The target was an antitoxin YezG family protein from Kribbella.

Target sequence: MDRKFALDDEGQDAAAELRYEMWQADKGTWYNADFSLTRSGGFHAEFDYDNPPFGGDVDADLLLEDQRLLPRTADQLPEWHPAARLDR

Starting nanobody (VHH), numbered sequentially rather than by an antibody scheme: QVQLVESGGGLAKPGGSLRLSCVATGTTFSGWVLGWYRQAPGKDRELVAEIAPHAPPKYADSVKGRFTISRDDAKNAVYLQMSDLKSEDTAVYYCNIRRYSFRRPKPSEKDYWGQGTRVTVSS

Folding the sequences together gives this model.
């Protein structure tokens, strides 16, 4: 069976660094990631660019700061993102 | 261990210029948000300028157009070019590096600070 695992504090720090490293102009970076080990010993990662982090349990000001630091173009912002509502 | 060392402070006259430098050991700047803060006597520490890998620089309103932050990843250094200095710029200037996450800083996340370099602007 495949085994997914939750990241401890050090793993979450590494995941945050990976978000900066995976950033691409116009696309930005992912909001959620799943890391797993397969029974064959393979390592797999799945990255989610479309759904809110922590199931939406994140303050809007932190999402806006994330968009400032790790920007996406407007066409890549999900509709739920507070920056998608700031058309001025 | 991460260490930040500031240099380049000193005495300047109004209208003058100084260039501050901050060099890191024990880490690289890749993926970090780099900043300069300052603290005048009797005041709280305030952000002066900040530069992130993928965002334009951010400046305090009081220094916009006069100060420029820049980075040199090959030298593991961040700089603050200060021009048109004013007496109100007198402070100890601190280099800072930090990461950002969706949560407020966790116990395992740390900002790192230098010891500071003094800038005095006097007429």

All structures and binding outcomes described here were computed, and none was measured.

## Round 1

As the predictions had it, Tyr100 to Phe in CDR3 was a gain for binding. The tyrosine had hydrogen-bonded to the backbone of target Leu62. Phenylalanine lost contact with that residue but still lay against target Glu65, Asp66 and Leu69, suggesting that the site suited the ring without needing the hydroxyl. The variant became the parent, the design on which further edits were made.

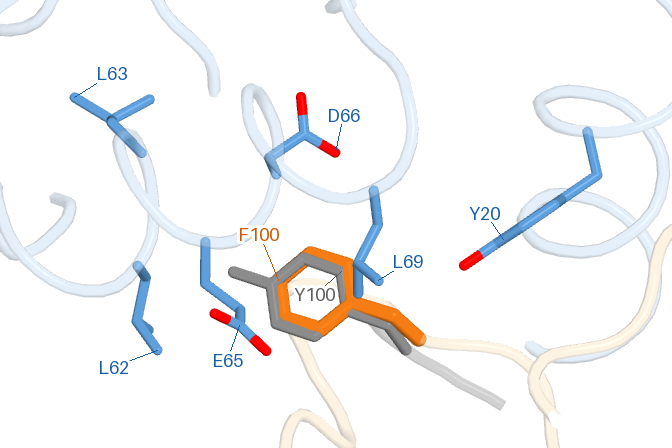
Tyr100 to Phe, with the old side chain in gray, the new one in orange and target residues, including Leu62, Glu65, Asp66 and Leu69, in blue. Each close-up shows one of several predicted models, with close polar atoms joined by dashes; the discussion ignores those that don't recur across predictions.

## Round 2

With Glu50 to Lys in CDR2 and Arg103 to Tyr in CDR3, predicted binding fell sharply. In the parent, Glu50 formed a salt bridge with target Arg68, and Arg103 with target Asp9. The variant could not be placed reliably, so its contacts were unknown. Repulsion between lysine and target Arg68 was one plausible cause, but the edits were not separated. Neither was kept.

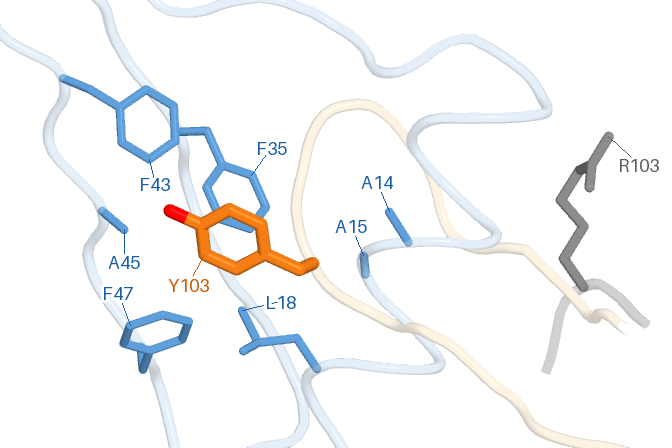
Arg103 to Tyr, with the variant superimposed on the parent's pose and target Ala14, Ala15, Leu18 and Phe35 among the residues drawn.

## Round 3

Following Val33 to Ile in CDR1 and Glu50 to Ile, the modelled complex showed severely impaired binding. Ile33 rested on target Leu69, which valine had only grazed, but Ile50 gave up the salt bridge to target Arg68 and scarcely reached it. The added hydrophobic contact apparently could not make up for the lost charge pair. The parent was retained.

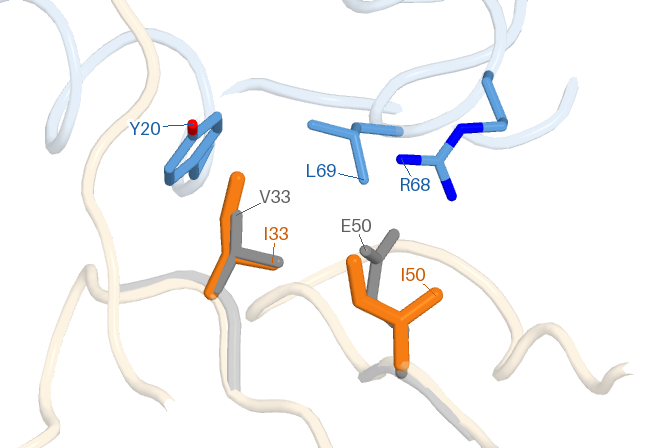
Val33 to Ile and Glu50 to Ile near target Tyr20, Arg68 and Leu69, with the parent superimposed on the variant's pose.

## Round 4

The variant with Phe100 to Leu and Phe102 to Asp, both in CDR3, sank below the parent in predicted affinity. Phe102 had occupied a largely hydrophobic patch of target Pro53, Phe54, Val58, Leu62, Leu63 and Asp66, of which aspartate contacted only Phe54. Leu100 lost target Glu65, and the pose shifted. A carboxylate was probably ill suited to a nonpolar site with an acidic edge. Both edits were discarded.

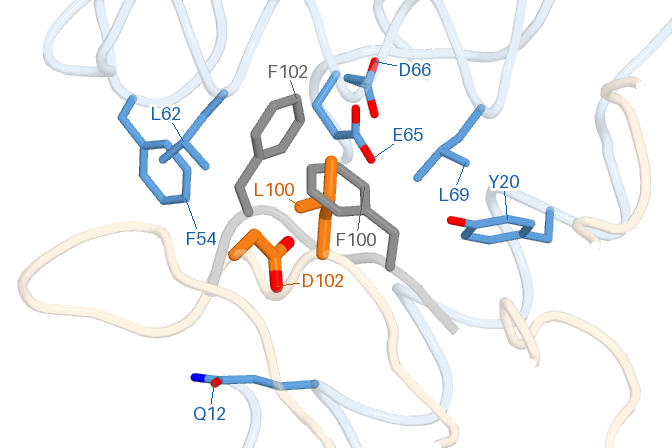
Phe100 to Leu and Phe102 to Asp, with target residues including Phe54, Leu62, Glu65, Asp66 and Leu69.

## Round 5

Phe102 to Ile, made alone, amounted to a predicted loss for binding. Isoleucine kept target Phe54, Val58, Leu62 and Asp66 but no longer reached target Pro53 or Leu63. Hydrophobicity therefore seemed insufficient here, with the broad aromatic ring covering the patch better than a shorter, branched side chain. The edit was dropped.

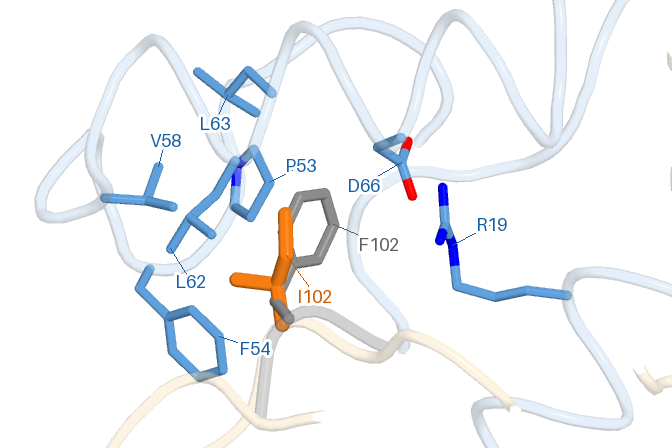
Phe102 to Ile among target Arg19, Pro53, Phe54, Val58, Leu62, Leu63 and Asp66.

## Round 6

With His54 to Phe in CDR2, computed binding went down. Histidine had lain against target Trp23 and Pro71, whereas phenylalanine met target Tyr20, Trp23 and Leu70. These local contacts did not explain the decline, although binder Arg104 also lost its salt bridge to target Asp13. His54 stayed in the parent.

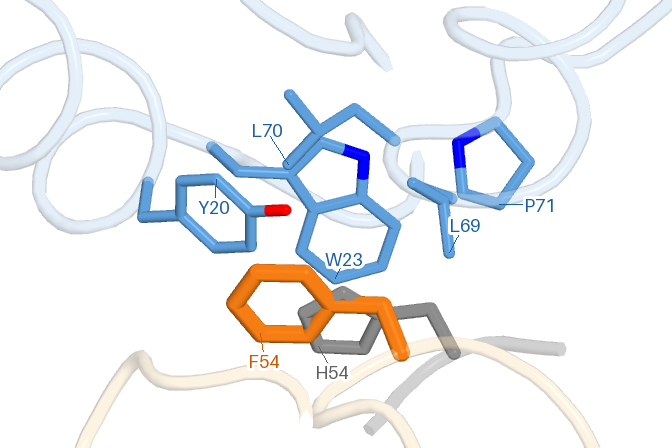
His54 to Phe beside target Tyr20, Trp23, Leu69, Leu70 and Pro71.

## Round 7

After Lys58 to Leu in CDR2 and Phe102 to Leu, the complex showed weaker predicted binding. Leu58 removed a positive charge near target Arg68, but also most of the contact with that residue. Leu102 held only Phe54 and Asp66 of the target patch. The reduced coverage echoed round 5, though either edit could have contributed. Neither was carried forward.

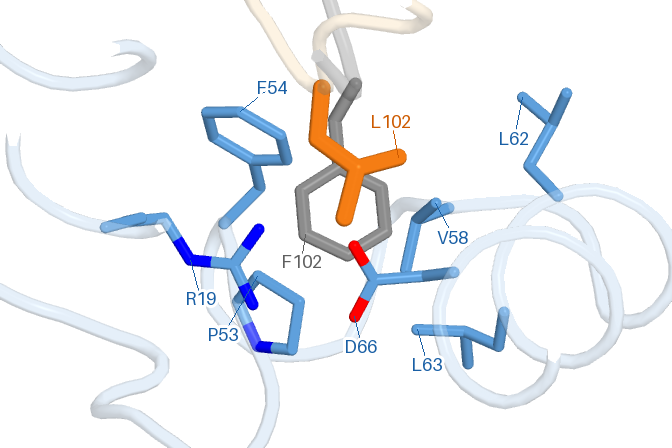
Phe102 to Leu, with target residues including Pro53, Phe54, Val58, Leu62, Leu63 and Asp66.

## Round 8

With Val33 to Leu and Glu50 to Tyr, the variant's expected affinity dropped far below the parent's. Val33 had only brushed target Tyr20 and Leu69, while Glu50 had paired with target Arg68. No dependable arrangement of the new complex emerged. Loss of the salt bridge and crowding by the larger side chains were both possible causes, and the parent stood.

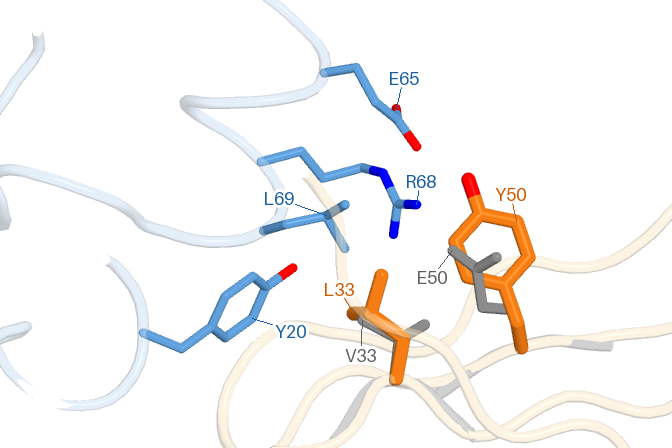
Val33 to Leu and Glu50 to Tyr near target Tyr20, Glu65, Arg68 and Leu69, with the variant overlaid on the parent's pose.

## Round 9

Taken together, Phe100 to Tyr and Arg103 to Gly were a loss for modelled binding. The restored tyrosine touched target Glu65 and Leu69 but not Asp66. Glycine surrendered the arginine's salt bridge to target Asp9 and its contact with target Gln12. Round 1 had already favored phenylalanine at position 100, so the glycine's share was uncertain. Both edits were set aside.

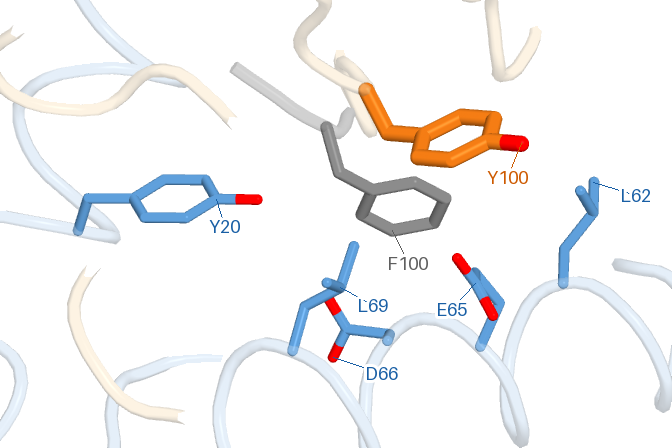
Phe100 to Tyr beside target Tyr20, Leu62, Glu65, Asp66 and Leu69.

## Round 10

When Phe100 to Ser was combined with Arg104 to Asn in CDR3, predicted binding declined. Serine lost the ring's contacts with target Glu65, Asp66 and Leu69 and only skimmed target Ala16. Asparagine could not preserve the salt bridge to target Asp13. Uncovering the target helix and removing a complementary charge may both have mattered. The parent was unchanged.

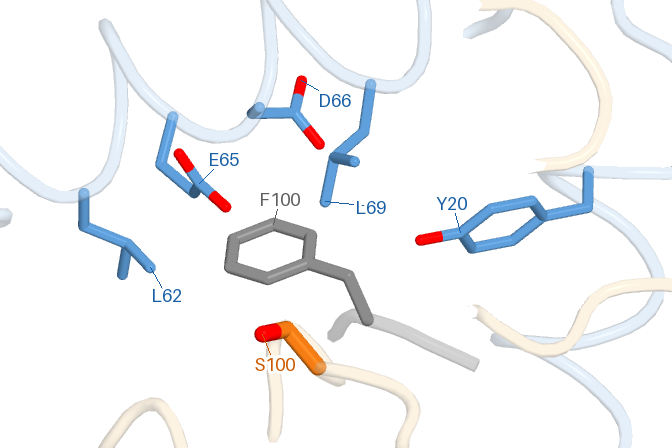
Phe100 to Ser, shown with target Tyr20, Leu62, Glu65, Asp66 and Leu69.

## Round 11

Following Pro56 to Glu and Lys58 to Tyr in CDR2, the computed complex showed impaired binding. Proline had made marginal contact with target Arg68, and glutamate found no stable partner. Tyr58 lay against that arginine without the lysine's like charge. The contacts offered no clear reason for the result, though losing proline may have loosened the loop. Neither edit was adopted.

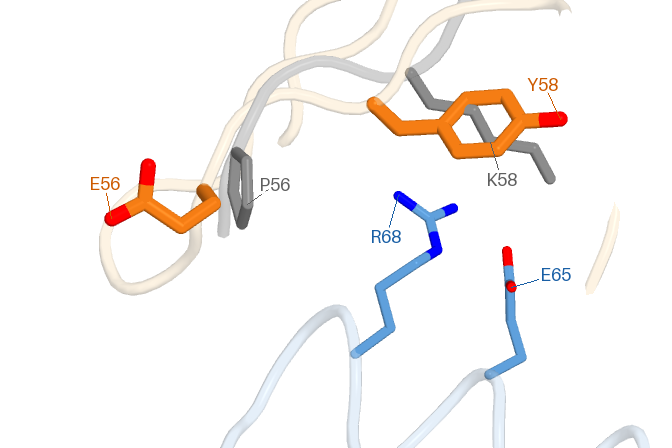
Pro56 to Glu and Lys58 to Tyr, with target Glu65 and Arg68.

## Round 12

The variant with Gly31 to Tyr in CDR1 and Arg98 to Tyr in CDR3 rose above the parent in predicted affinity. Where glycine had hardly reached target Tyr20, binder Tyr31 spread across target Glu17, Tyr20 and Glu21. Arg98 had been only lightly engaged with target Glu65, and Tyr98 made no persistent contact. The newly covered helix surface was the likelier explanation, although neither edit was tested alone. Both entered the parent.

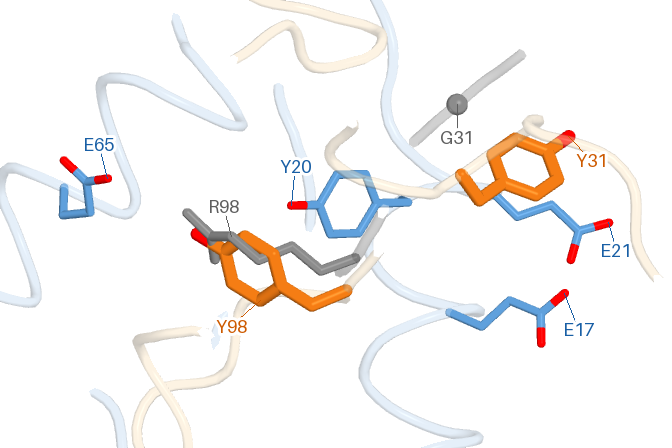
Gly31 to Tyr and Arg98 to Tyr, with target Glu17, Tyr20, Glu21 and Glu65.

## Round 13

By prediction, Pro53 to Leu in CDR2 together with Ser101 to Leu in CDR3 was a gain for binding. Leu101 settled against target Asp13 and Ala16, where serine had only grazed the alanine. Leu53 made less contact with target Tyr20 than proline had, while binder Tyr31 gained a hydrogen bond to target Glu21. Better filling at position 101 was a plausible but unisolated cause. This variant became the parent.

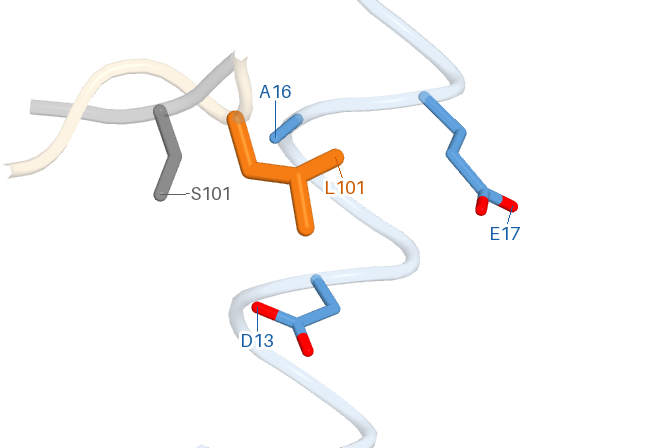
Ser101 to Leu beside target Asp13, Ala16 and Glu17.

## Round 14

With Phe102 to Ile and Arg103 to Phe, modelled binding went down steeply. In this parent, Phe102 contacted target Arg19, Pro53, Phe54 and Asp66, of which isoleucine kept only Asp66. Position 103 exchanged a salt bridge to target Asp13 for contact with target Ala15, Arg19 and Phe54, and binder Arg104 lost its bridge to target Asp59. The loop appeared to have lost both fit and charge pairing. The edits were rejected.

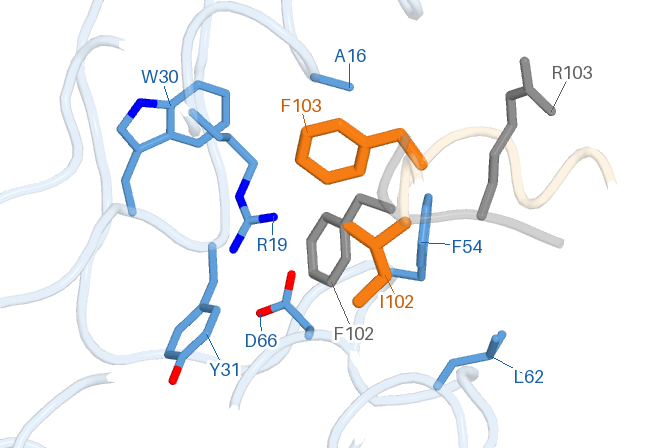
Phe102 to Ile and Arg103 to Phe, with target residues including Arg19, Trp30, Phe54 and Asp66.

## Round 15

After Leu101 to Ser and Arg103 to Phe, the complex showed reduced predicted binding. Serine gave up most of the leucine's contact with target Asp13 and Ala16. Phe103 lay against target Ala15, Arg19 and Trp30 instead of pairing with Asp13. Binder Arg99 took up a salt bridge to that aspartate, apparently without compensating. The parent was kept.

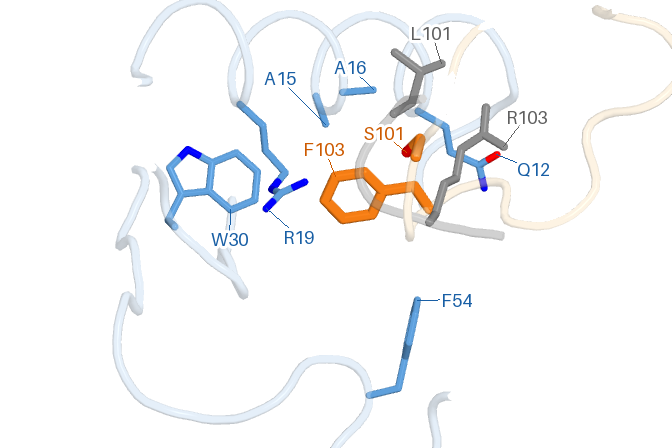
Leu101 to Ser and Arg103 to Phe near target Ala15, Ala16, Arg19 and Trp30, with the parent overlaid on the variant's pose.

## Round 16

With Arg103 to Phe alone, computed affinity fell below that of the parent. The ring touched target Gln12, Ala15, Ala16, Arg19, Trp30 and Phe54, but the salt bridges from binder position 103 to target Asp13 and from binder Arg104 to target Asp59 disappeared. Near this acidic surface, a positive charge seemed to be worth more than broad nonpolar contact. Arg103 was retained.

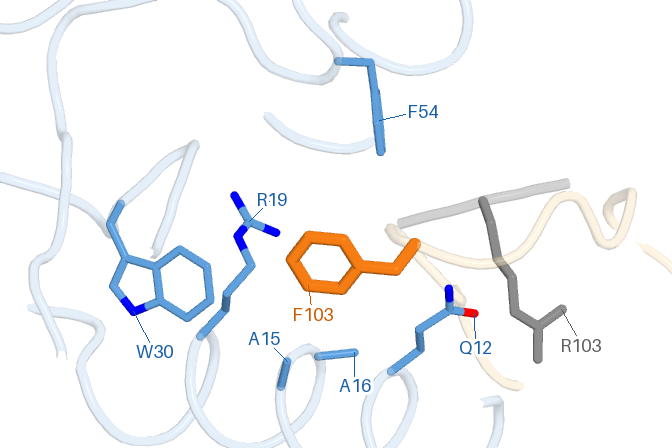
Arg103 to Phe near target Gln12, Ala15, Ala16, Arg19, Trp30 and Phe54, with the parent superimposed on the variant's pose.

## Round 17

Phe102 to Ile, now made alone on the round 13 parent, counted as a predicted loss for binding. Isoleucine kept target Pro53 and Asp66 and added Leu63, but lost target Arg19 and Phe54. Binder Arg103 also lost its bridge to target Asp13. Each edit from round 14 had thus been unfavorable by itself, consistent with their larger combined effect. The parent stood.

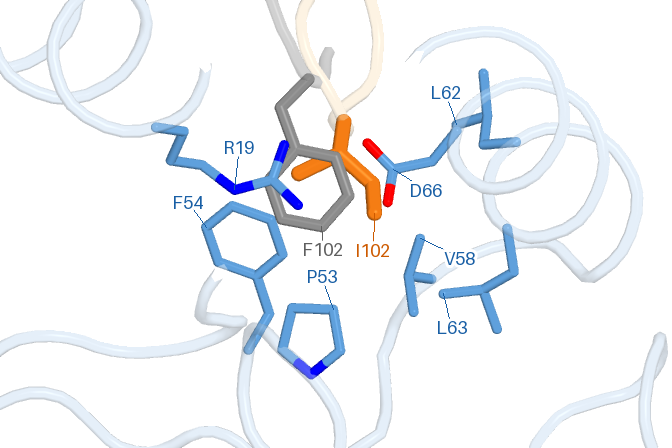
Phe102 to Ile, with target residues including Arg19, Pro53, Phe54, Leu63 and Asp66.

## Round 18

With Ala55 to Glu in CDR2, expected binding dropped greatly. Alanine had sat against target Leu69, whereas glutamate made no lasting contact with the target. A small nonpolar side chain probably suited this spot better than a long charged one, although the contact change alone did not explain so large an effect. The edit was discarded.

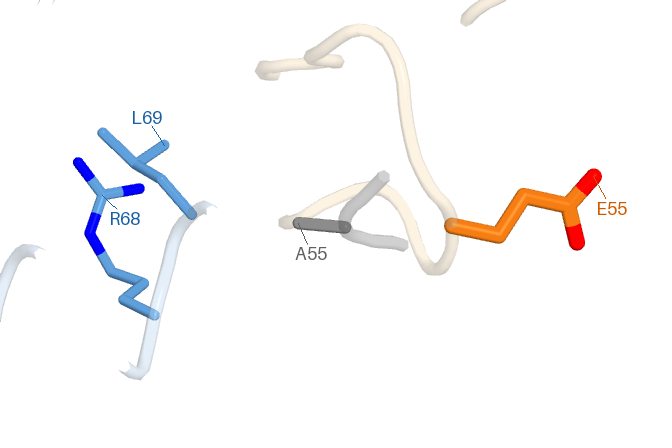
Ala55 to Glu beside target Arg68 and Leu69.

## Round 19

Following Tyr98 to His, the modelled complex showed essentially unchanged binding. In this parent, Tyr98 hydrogen-bonded to target Arg68, while histidine had no consistent target partner. That bond therefore appeared to contribute little, unless a new contact between binder Phe102 and target Leu62 offset its loss. The parent was retained.

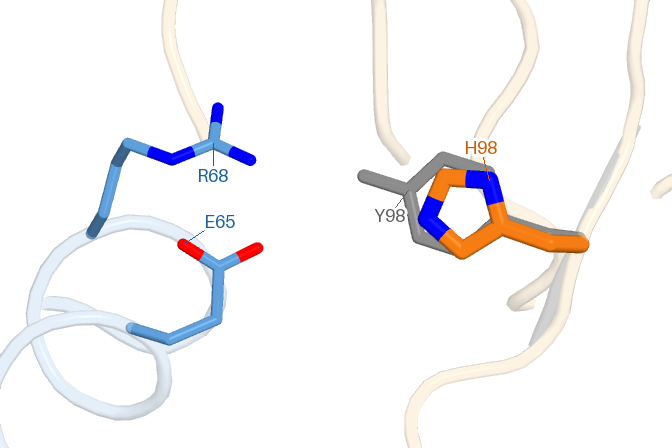
Tyr98 to His, with target Glu65 and Arg68.

## Final design and target preferences

The best design was the round 13 variant, carrying Gly31 to Tyr, Pro53 to Leu, Arg98 to Tyr, Tyr100 to Phe and Ser101 to Leu. Its predicted binding was far better than that of the starting nanobody, and its interface was modelled with moderate confidence.

Final sequence: QVQLVESGGGLAKPGGSLRLSCVATGTTFSYWVLGWYRQAPGKDRELVAEIALHAPPKYADSVKGRFTISRDDAKNAVYLQMSDLKSEDTAVYYCNIYRFLFRRPKPSEKDYWGQGTRVTVSS

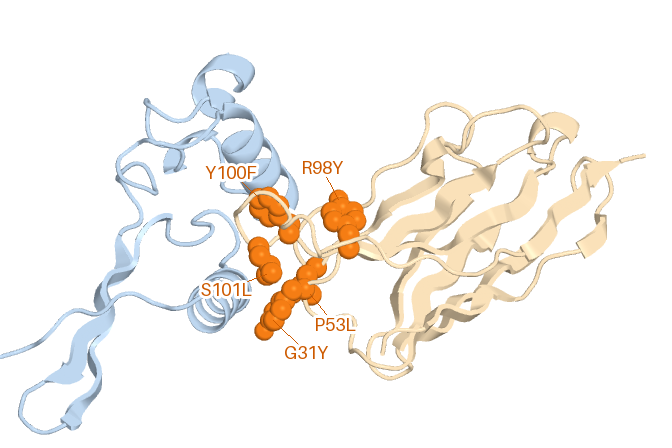
The whole final complex, with the target in pale blue, the binder in pale orange and the side chains that differ from the start as orange spheres.

The predictions favored a CDR3 with a hydrophobic center and positively charged flanks. Binder Phe100 covered target Leu62, Glu65, Asp66 and Leu69, and did better without a hydroxyl. Binder Phe102 covered the patch around target Pro53 and Phe54, and every variant with isoleucine, leucine or aspartate there fared worse. Around these rings, binder Arg99, Arg103, Arg104 and Lys106 paired with target Glu17, Asp13, Asp59 and Asp9, respectively. Of these basic residues, only Arg103 was tested alone.

Along the target helix spanning Asp13 to Glu21, the favored designs placed an aromatic residue at binder position 31 and a leucine at 101, though each arrived with a second edit. In CDR2, the predictions favored an acidic residue at 50 opposite target Arg68, histidine over phenylalanine at 54 beside target Tyr20 and Trp23, and alanine over glutamate at 55 against target Leu69. Binder position 98 accepted either tyrosine or histidine.

The predictions argued against shrinking the CDR3 rings, trading Arg103 for a hydrophobic residue, or placing acidic side chains against the target's nonpolar patches. They also argued against replacing binder Glu50: it was never edited alone, but every variant lacking it suffered a large loss in predicted binding.